# Tuning a nanobody against a putative restriction endonuclease domain

The target is a putative restriction endonuclease domain-containing protein from Cyanobacteriota.

Target sequence: MVEAVSQLMTLEEFWDWYPDGYGRYELRNGVPIEMQPTGTHGQVGGFLSAELVVEIKRLQLPYIIPLEALIKPINTDKSAYNPDVTVLDQTALEDEPFWKKRSTITFGKSIRVAIEVVSTNWRDDYGHKLMDYEALGIPEYWIVDYLGLGGRRYIGSPKQPTFSVYQLVDGEYQGQQFRGSDRVISPTFPELNLTAEQVFAAGM

Starting nanobody, numbered sequentially along the chain: QVQLVESGGGLVQAGGSLRLSCAASGFTSSILLMAWYRQAPGKEREWVAAIEVKEGDTKYADSVKGRFTISRDNAKNTVYLQMNSLKPEDTAVYYCYVISAGHYWGQGTQVTVSA

In silico complex, binder last:
């Protein structure tokens, strides 16, 4: 017979629970989820981080890319997301009450871009994360579907590798998709000279 | 029903003191942060002081350091702002702000500092 279900975890409990030196985790509706990326998934995230750091330094932008950042959704203390790559506005971090001790961002203005590299759990990236990042007011959200795993509703038919950039316009995300030799267009990085296929090739 | 009730505002001469209070009620989730913001006429709302509830860490805007003190009493869910050595430029509506499951604002209390 089913025993009583364990009590769901709050963000404060997740902070205290988070293991030193062990993997990366997200909190999703009270349940801690271990992030278990493959090596090729990590190569795509790593490639993007490197390209963006070069661009940040070249243009002397006040942005940083930390190894890890948790993002609290605006209306719950039962979730905290951990995007594969997060571009932060360094000048806004002074106002972040939980950044120094908890690596947690609570204001969308502190984030320039949140980036997810798609895995088998693609429904989260195209679904509730998109809605929660939109509600938090994050200016840009990138979904890097380097294997074309996303549902046909989101990336089309036939499926193919797809780089989606969502830009916040009047409080709502508007998406644009890039494939093959398309140059990725990002308002945050307007001079970025990178094609979708270059990004996807990093995971091959 | 979440409520944030500010009190303690008023008219005071430069150099004087005021103590603002904000009583928070109706929260079903833990309060993570309590803070004060202010907004002068024609200006954007600006952060003044904050206290992280669990560990008690405080932080202040440069313009108020050494003059203002944020505190929370042991009964919890009430935050204070002790404002000393007040200047005319401190004149503003002061808002209580709380982070819990969501982000919540009080209605504000007027502070007016006369020359």
């Amino acid at each position: 017979m089913v025993e009583a279900v364990s009590q769901l975890m709050t963000l404060e409990e997740f902070w205290d629970w988070y293991p030193d030196g062990y993997g990366r985790y997200e909190l999703r509706n009270g349940v801690p989820i271990e992030m278990q990326p493959t090596g090729t998934h990590g190569q795509v995230g790593g490639f993007l981080s490197a390209e963006l750091v070069v661009e940040i330094k070249r243009l002397q932008l006040p942005y940083i890319i930390p190894l890890e950042a948790l993002i609290k959704p605006i209306n719950t203390d039962k979730s905290a997301y951990n995007p594969d790559v997060t571009v932060l506005d360094q000048t806004a971090l002074e106002d972040e009450p939980f950044w120094k001790k908890r690596s947690t961002i609570t204001f969308g203005k502190s984030i320039r871009v949140a980036i997810e590299v798609v895995s088998t759990n693609w429904r989260d990236d195209y679904g509730h994360k998109l809605m929660d990042y939109e509600a938090l007011g994050i200016p840009e959200y990138w979904i890097v579907d380097y294997l074309g795993l996303g549902g046909r509703r989101y990336i089309g038919s036939p499926k193919q590798p797809t780089f989606s950039v969502y830009q916040l316009v009047d409080g709502e995300y508007q998406g644009q998709q890039f494939r093959g030799s398309d140059r990725v267009i990002s308002p945050t990085f307007p001079e970025l000279n990178l094609t979708a296929e270059q990004v996807f090739a990093a995971g091959m | 029903q979440v409520q944030l009730v500010e009190s303690g505002g008023g008219l005071v001469q430069a150099g004087g003191s005021l103590r603002l209070s904000c009583a928070a009620s109706g929260f079903t989730s833990s309060i993570l942060l309590m803070a004060w913001y202010r907004q002068a006429p024609g200006k954007e709302r600006e952060w003044v002081a904050a206290i992280e509830v669990k560990e008690g860490d405080t932080k202040y805007a440069d313009s108020v350091k050494g003059r203002f003190t944020i505190s929370r009493d042991n009964a919890k869910n009430t935050v204070y702002l002790q404002m000393n050595s007040l200047k005319p430029e401190d004149t503003a509506v002061y808002y209580c702000y709380v982070i819990s499951a969501g982000h919540y604002w009080g209605q504000g209390t007027q502070v007016t500092v006369s020359a």

All structures and binding changes here were computed rather than measured.

## The CDR2 charges and the CDR3 loop

The first mutant changed the nanobody's aspartate 57 to glutamate and glycine 102 to glutamine. Asp57 had formed a salt bridge with target Lys101, while Gly102 grazed target Lys72, Ile74 and Asn75. Here the mutations lowered predicted binding, so the starting design remained the current lead. Glu57 kept the bridge and Gln102 rested against target Asn75, but the binder's His103 lost contact with target Phe107, a possible cost.

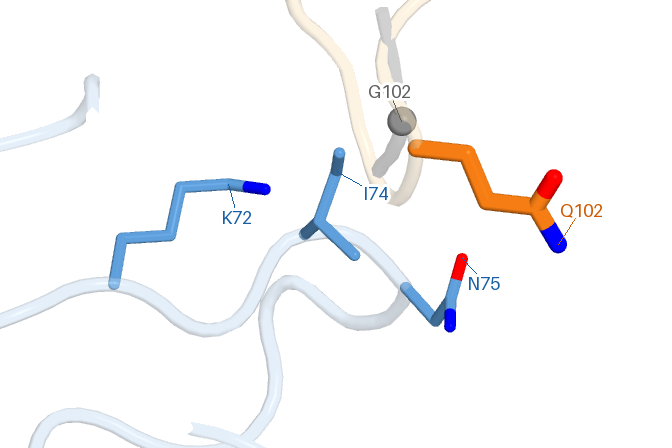
Glycine 102 to glutamine, with the old residue gray, the new one orange and target Lys72, Ile74 and Asn75 blue. Throughout, dashed lines are the polar contacts of just the one model drawn; the discussion ignores those that don't recur across predictions.

The same positions changed again, aspartate 57 to threonine and glycine 102 to alanine. Checked in silico, this looked like a downgrade. Ala102 made no more contact than glycine, and neutral Thr57 lost the bridge to target Lys101, the likelier explanation.

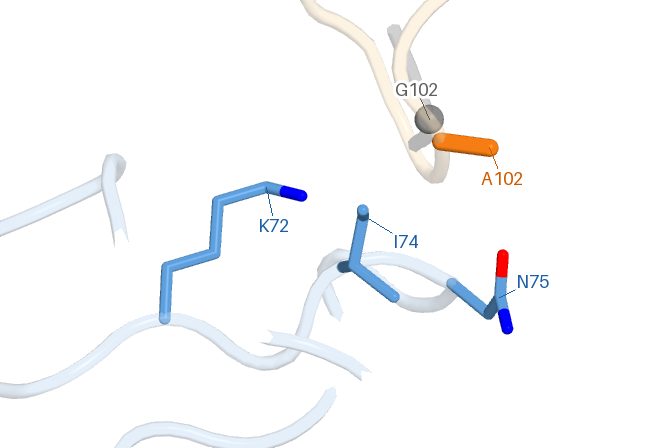
Glycine 102 to alanine, near target Lys72, Ile74 and Asn75.

Next came lysine 59 to methionine and histidine 103 to tyrosine. Lys59 had hydrogen-bonded to the backbone of target Glu94, and His103 had packed against target Ile74, Thr106 and Phe107. The prediction marked this as probably a much worse binder. Met59 traded its hydrogen bond for contact with target Pro97. Tyr103 bonded to the backbone of target Lys72 and Thr106 and reached Leu136, but left Phe107. The lost contacts may have mattered more than the new ones.

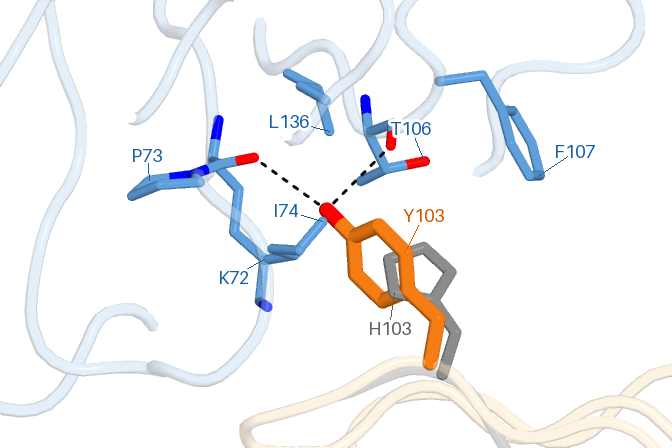
Histidine 103 to tyrosine, among target Lys72, Ile74, Thr106, Phe107 and Leu136.

Another mutant combined isoleucine 99 to leucine with histidine 103 to leucine. Ile99, near the contacts of His103, had only skimmed target Lys72, Pro97, Phe98, Thr106 and Phe107. Computationally, it bound far less favorably than the current lead. No reliable binding arrangement emerged, so contacts could not explain the drop, though the loss of a polar side chain at 103 was one candidate.

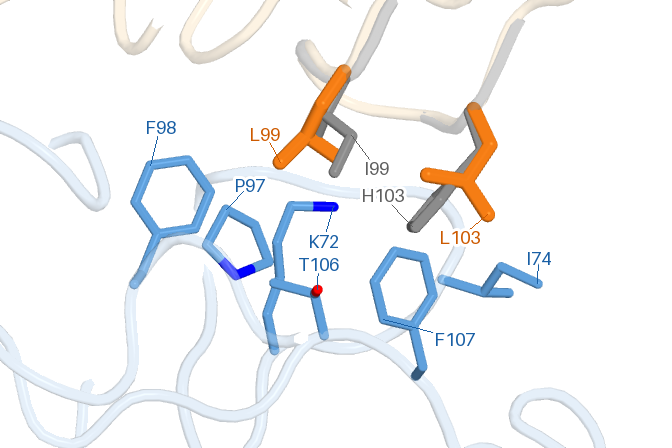
Histidine 103 to leucine and isoleucine 99 to leucine, overlaid on the earlier design's pose near target Ile74, Phe98, Thr106 and Phe107.

Leucine 33 to isoleucine was then joined by isoleucine 99 to glycine and glycine 102 to tryptophan. Leu33, in CDR1, had rested on target Pro97, while the other two made only glancing contacts. Here predicted binding fell sharply. The model could not place the binder with confidence. Removing one CDR3 side chain while adding a bulky one may have distorted the loop.

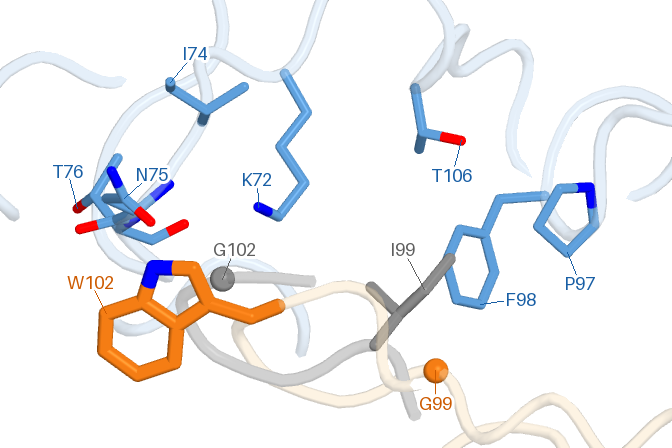
Glycine 102 to tryptophan and isoleucine 99 to glycine, near target Lys72, Ile74, Asn75 and Phe98.

Those three positions next took leucine 33 to phenylalanine, isoleucine 99 to tryptophan and glycine 102 to alanine. The in silico check showed a large downgrade. Again the placement was uncertain. Two new aromatic side chains might have crowded the surface around target Pro97, but there were no dependable contacts to confirm it.

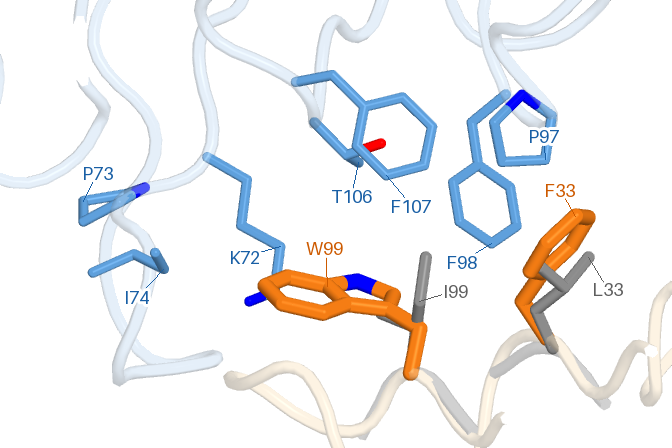
Isoleucine 99 to tryptophan and leucine 33 to phenylalanine, overlaid on the earlier design's pose near target Pro97, Phe98 and Phe107.

Aspartate 57 to serine and histidine 103 to asparagine altered the partners of target Lys101 and of target Ile74, Thr106 and Phe107. The model's verdict was probably a worse binder. Ser57 found no stable partner. Asn103 hydrogen-bonded to target Lys72 and the Ile74 backbone but lost Thr106 and Phe107. The binder's Tyr37 and Trp47 reached target Asp95 while its Lys59 released Glu94, suggesting a shift that failed to repay these losses.

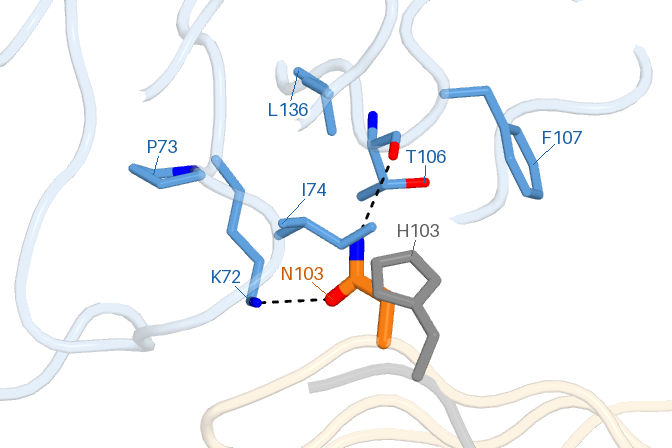
Histidine 103 to asparagine, near target Lys72, Ile74, Thr106 and Phe107.

## Around the target's Arg102, Asn75 and Phe107

The next mutations were glutamate 55 to aspartate and tyrosine 97 to phenylalanine. Glu55 had bridged target Lys101 and Arg102, and Tyr97 had packed against target Phe107. Computationally, this mutant bound more favorably and became the current lead. Both new residues kept those contacts. The binder's Glu52 also gained a salt bridge to target Arg102, and its Ser100 a backbone hydrogen bond to target Lys72. Trimming the side chains may have let their neighbors settle closer, though neither mutation was tested alone.

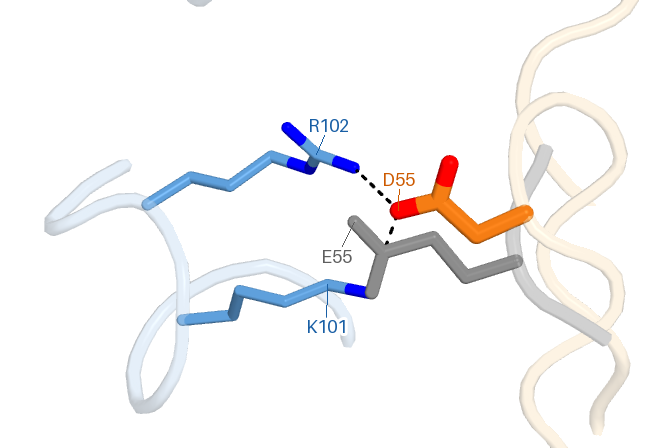
Glutamate 55 to aspartate, beside target Lys101 and Arg102.

On that background came glycine 102 to asparagine and histidine 103 to glutamine. Gly102 had little contact, while His103 now touched target Ile74 and Phe107 and bonded to the Thr106 backbone. Here predicted binding rose, and both mutations were carried forward. Asn102 hydrogen-bonded to target Asn75, including its backbone, and Gln103 retained the Thr106 bond and the Phe107 contact. Amides can both donate and accept hydrogen bonds, which plausibly suited these exposed loops.

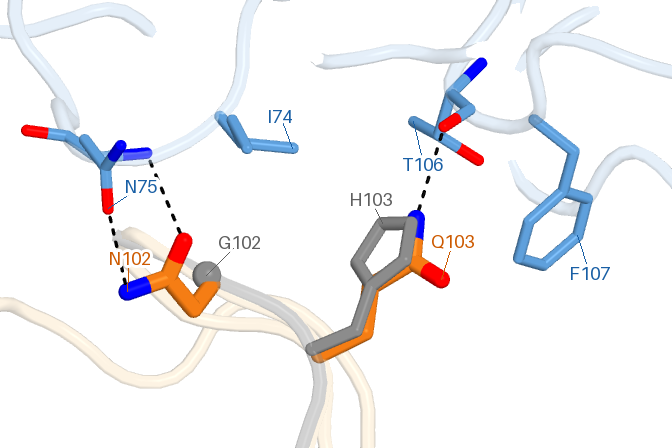
Histidine 103 to glutamine and glycine 102 to asparagine, with target Ile74, Asn75, Thr106 and Phe107.

Isoleucine 31 to valine and phenylalanine 97 to leucine followed. Ile31 had only brushed target Glu12, and Phe97 had lain against target Phe107. In silico this looked like a wash, and the current lead stayed. Val31 had no steady contact, while Leu97 and the binder's Tyr37 both packed against Phe107. An aromatic ring at 97 seemed dispensable as long as that packing survived.

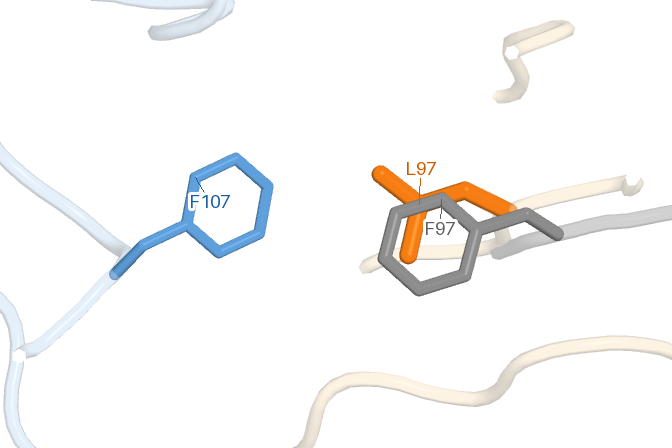
Phenylalanine 97 to leucine, beside target Phe107.

Glutamate 52 to tryptophan was paired with isoleucine 99 to methionine. Glu52 had touched target Phe98 and bridged Arg102, and Ile99 now contacted target Phe107. The change was predicted to be roughly neutral and was not adopted. Trp52 packed against target Pro97, Phe98 and Lys101 and bonded to the Pro97 backbone, while Met99 spanned target Phe98, Thr106 and Phe107. However, both binder positions 52 and 55 lost their bridges to Arg102, perhaps cancelling the added packing.

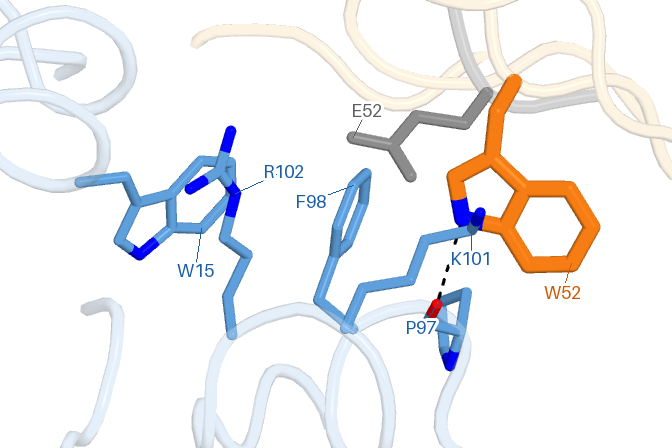
Glutamate 52 to tryptophan, among target Trp15, Pro97, Phe98, Lys101 and Arg102.

## Charged and polar contacts across the loops

The next mutant carried serine 29 to tyrosine, lysine 54 to asparagine and asparagine 102 to tyrosine. Ser29 had touched target Asp77, Lys54 had bridged target Asp16, and Asn102 had bonded to target Asn75. Computationally, it bound much less favorably than the current lead. Tyr29 still touched Asp77, and Tyr102 still bonded to Asn75, though not to its backbone. Asn54 lost the Asp16 bridge and the binder's Glu52 lost its bridge to target Arg102, so weaker charge pairing was a plausible cause.

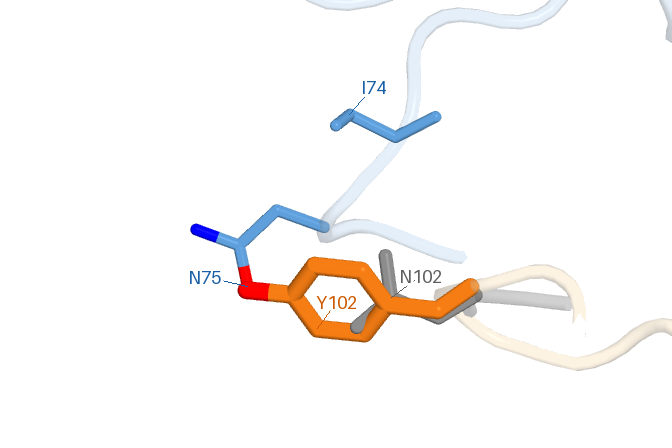
Asparagine 102 to tyrosine, beside target Ile74 and Asn75.

Serine 30 to aspartate accompanied asparagine 102 to glycine. Ser30 had grazed target Glu12 and Asp77, and Asn102 was the partner of target Asn75. Here predicted binding held steady, and the current lead was retained. Asp30 sat near those two acids and Gly102 gave up the hydrogen bonds, so the contacts did not explain the tie. It hinted that the earlier gain owed more to Gln103 than to Asn102.

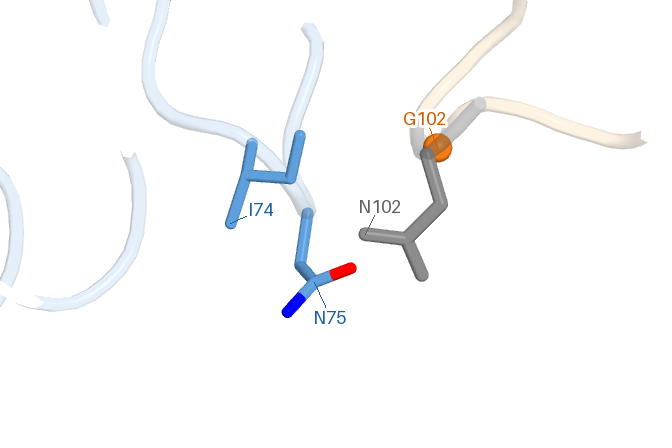
Asparagine 102 to glycine, near target Ile74 and Asn75.

Then came aspartate 55 to arginine and serine 100 to leucine. Asp55 had bridged target Lys101 and Arg102, while the Ser100 backbone bonded to target Lys72. Checked in silico, the pair looked like a major downgrade. Leu100 preserved the backbone bond, but Arg55 lost both bridges and placed a positive charge against Arg102. That reversal was the likeliest cause.

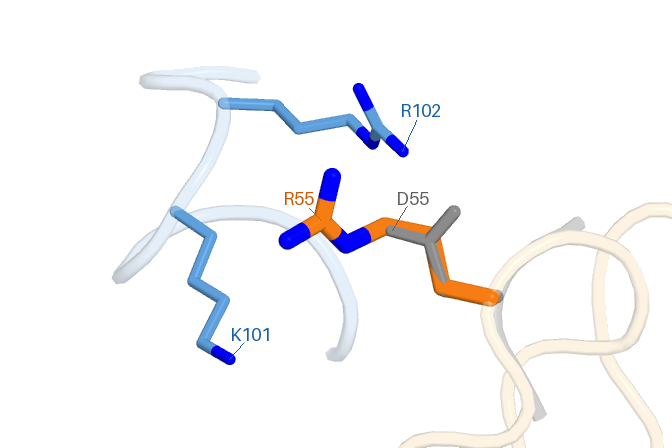
Aspartate 55 to arginine, facing target Lys101 and Arg102.

## The target's Phe98 loop and neighboring surfaces

Glutamate 52 to tryptophan returned with isoleucine 99 to leucine and alanine 101 to aspartate. Glu52 had contacted target Phe98 and Arg102, and Ile99 target Phe107. Ala101 had made backbone bonds to target Lys72 and Asn75 and touched Thr76. The prediction pointed to a better binder, which became the current lead. Trp52 repeated its earlier contacts, Leu99 packed against target Phe98 and Thr106, and Asp101 added a backbone bond to Thr76. Since Trp52 with Met99 had only tied, the gain probably depended on Leu99, Asp101 or both. Leu99's acceptance also cast suspicion on Leu103 in their earlier pairing.

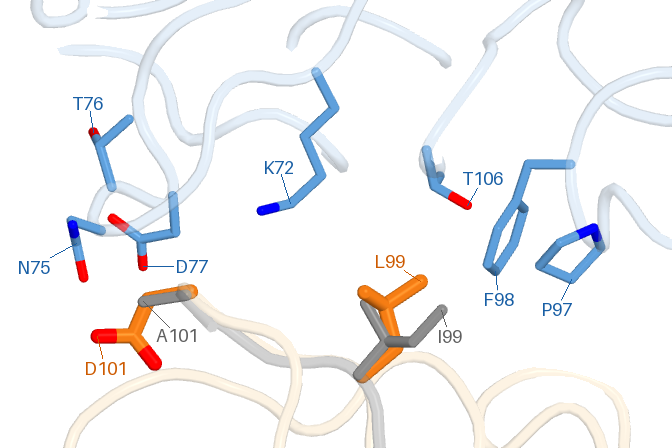
Alanine 101 to aspartate and isoleucine 99 to leucine, near target Lys72, Asn75, Thr76, Phe98 and Thr106.

Phenylalanine 97 to serine and glutamine 103 to isoleucine changed two residues that packed against target Phe107, with Gln103 also bonding to the target's Thr106 backbone. Computationally, this mutant bound far less favorably than the current lead. Ser97 lost contact, and Ile103 kept the packing but not the hydrogen bond. Serine was probably too small, and isoleucine lacked a polar group to offer the backbone.

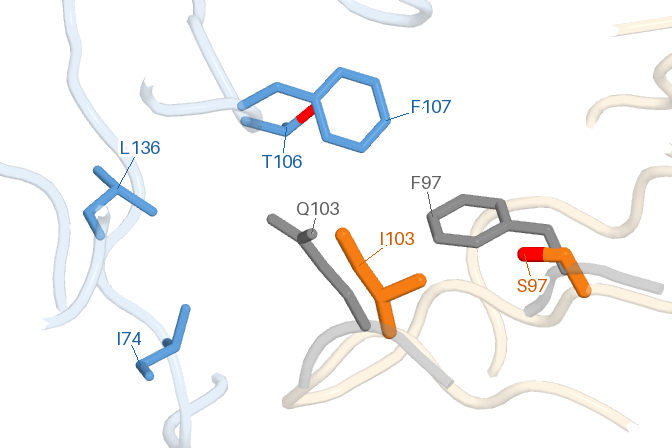
Glutamine 103 to isoleucine and phenylalanine 97 to serine, with target Ile74, Thr106, Phe107 and Leu136.

Phenylalanine 97 to leucine was combined with leucine 99 to glutamate and aspartate 101 to asparagine. Phe97 had touched target Phe107, Leu99 target Phe98 and Thr106, and Asp101 target Lys72, Asn75 and Thr76. Here predicted binding dropped steeply. Asn101 kept the backbone bonds, but Leu97 now scarcely reached Phe107, and the binder's Ser29 released target Asp77. Glu99 gained a salt bridge to Lys72, yet shielding its charge from water beside Phe98 may have cost more than the bridge returned.

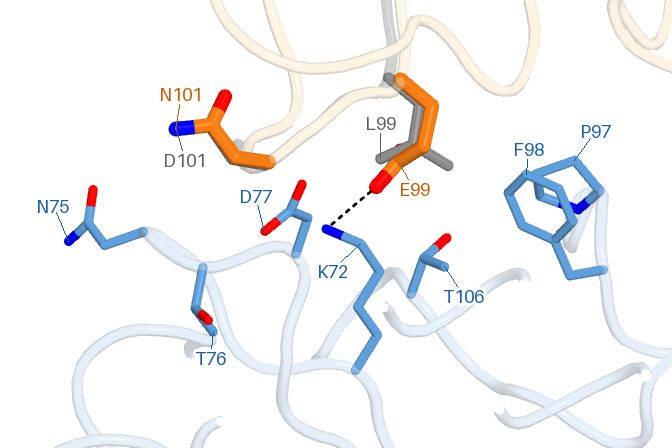
Aspartate 101 to asparagine and leucine 99 to glutamate, near target Lys72, Asn75, Thr76, Phe98 and Thr106.

## What the predictions favor

The best design carried Trp52, Asp55, Phe97, Leu99, Asp101, Asn102 and Gln103. It was predicted to bind far better than the starting nanobody, with a confidently modelled interface.

Final sequence: QVQLVESGGGLVQAGGSLRLSCAASGFTSSILLMAWYRQAPGKEREWVAAIWVKDGDTKYADSVKGRFTISRDNAKNTVYLQMNSLKPEDTAVYYCFVLSDNQYWGQGTQVTVSA

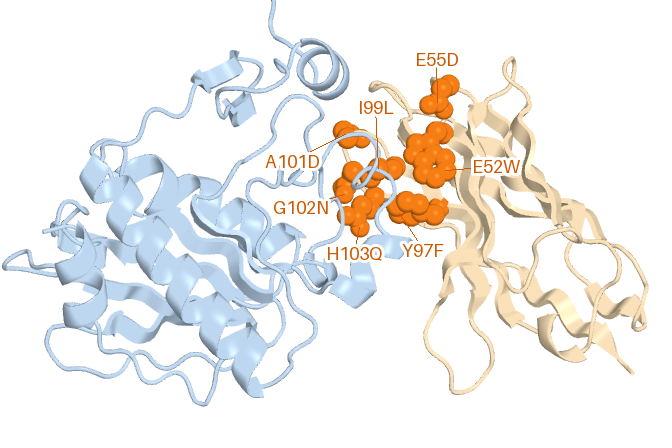
The final complex, with the target pale blue, the binder pale orange and side chains that differ from the start as orange spheres.

The predictions favor a hydrophobic core over target Pro97, Phe98 and Phe107. That means leucines at binder positions 32, 33 and 99, a nonpolar side chain at 97 large enough to reach Phe107, and tryptophan at 52 when accompanied by Leu99 and Asp101.

Around that core, they favor complementary charges: aspartates at binder positions 55 and 57 for target Lys101, and lysine at 54 for target Asp16. The binder's Lys59 bonds to the target's Glu94 backbone. In CDR3, the backbone at 100 and 101 engages target Lys72, Asn75 and Thr76, and glutamine at 103 both bonds to target Thr106 and touches Phe107. Position 102 appears to accept asparagine or glycine.

Because mutations came in groups, individual blame remains an inference. With that caveat, the predictions argue against a positive charge at binder position 55, removing the charges at 54 or 57, serine at 97, glycine, tryptophan or glutamate at 99, and bulky aromatic or purely nonpolar replacements at 102 and 103.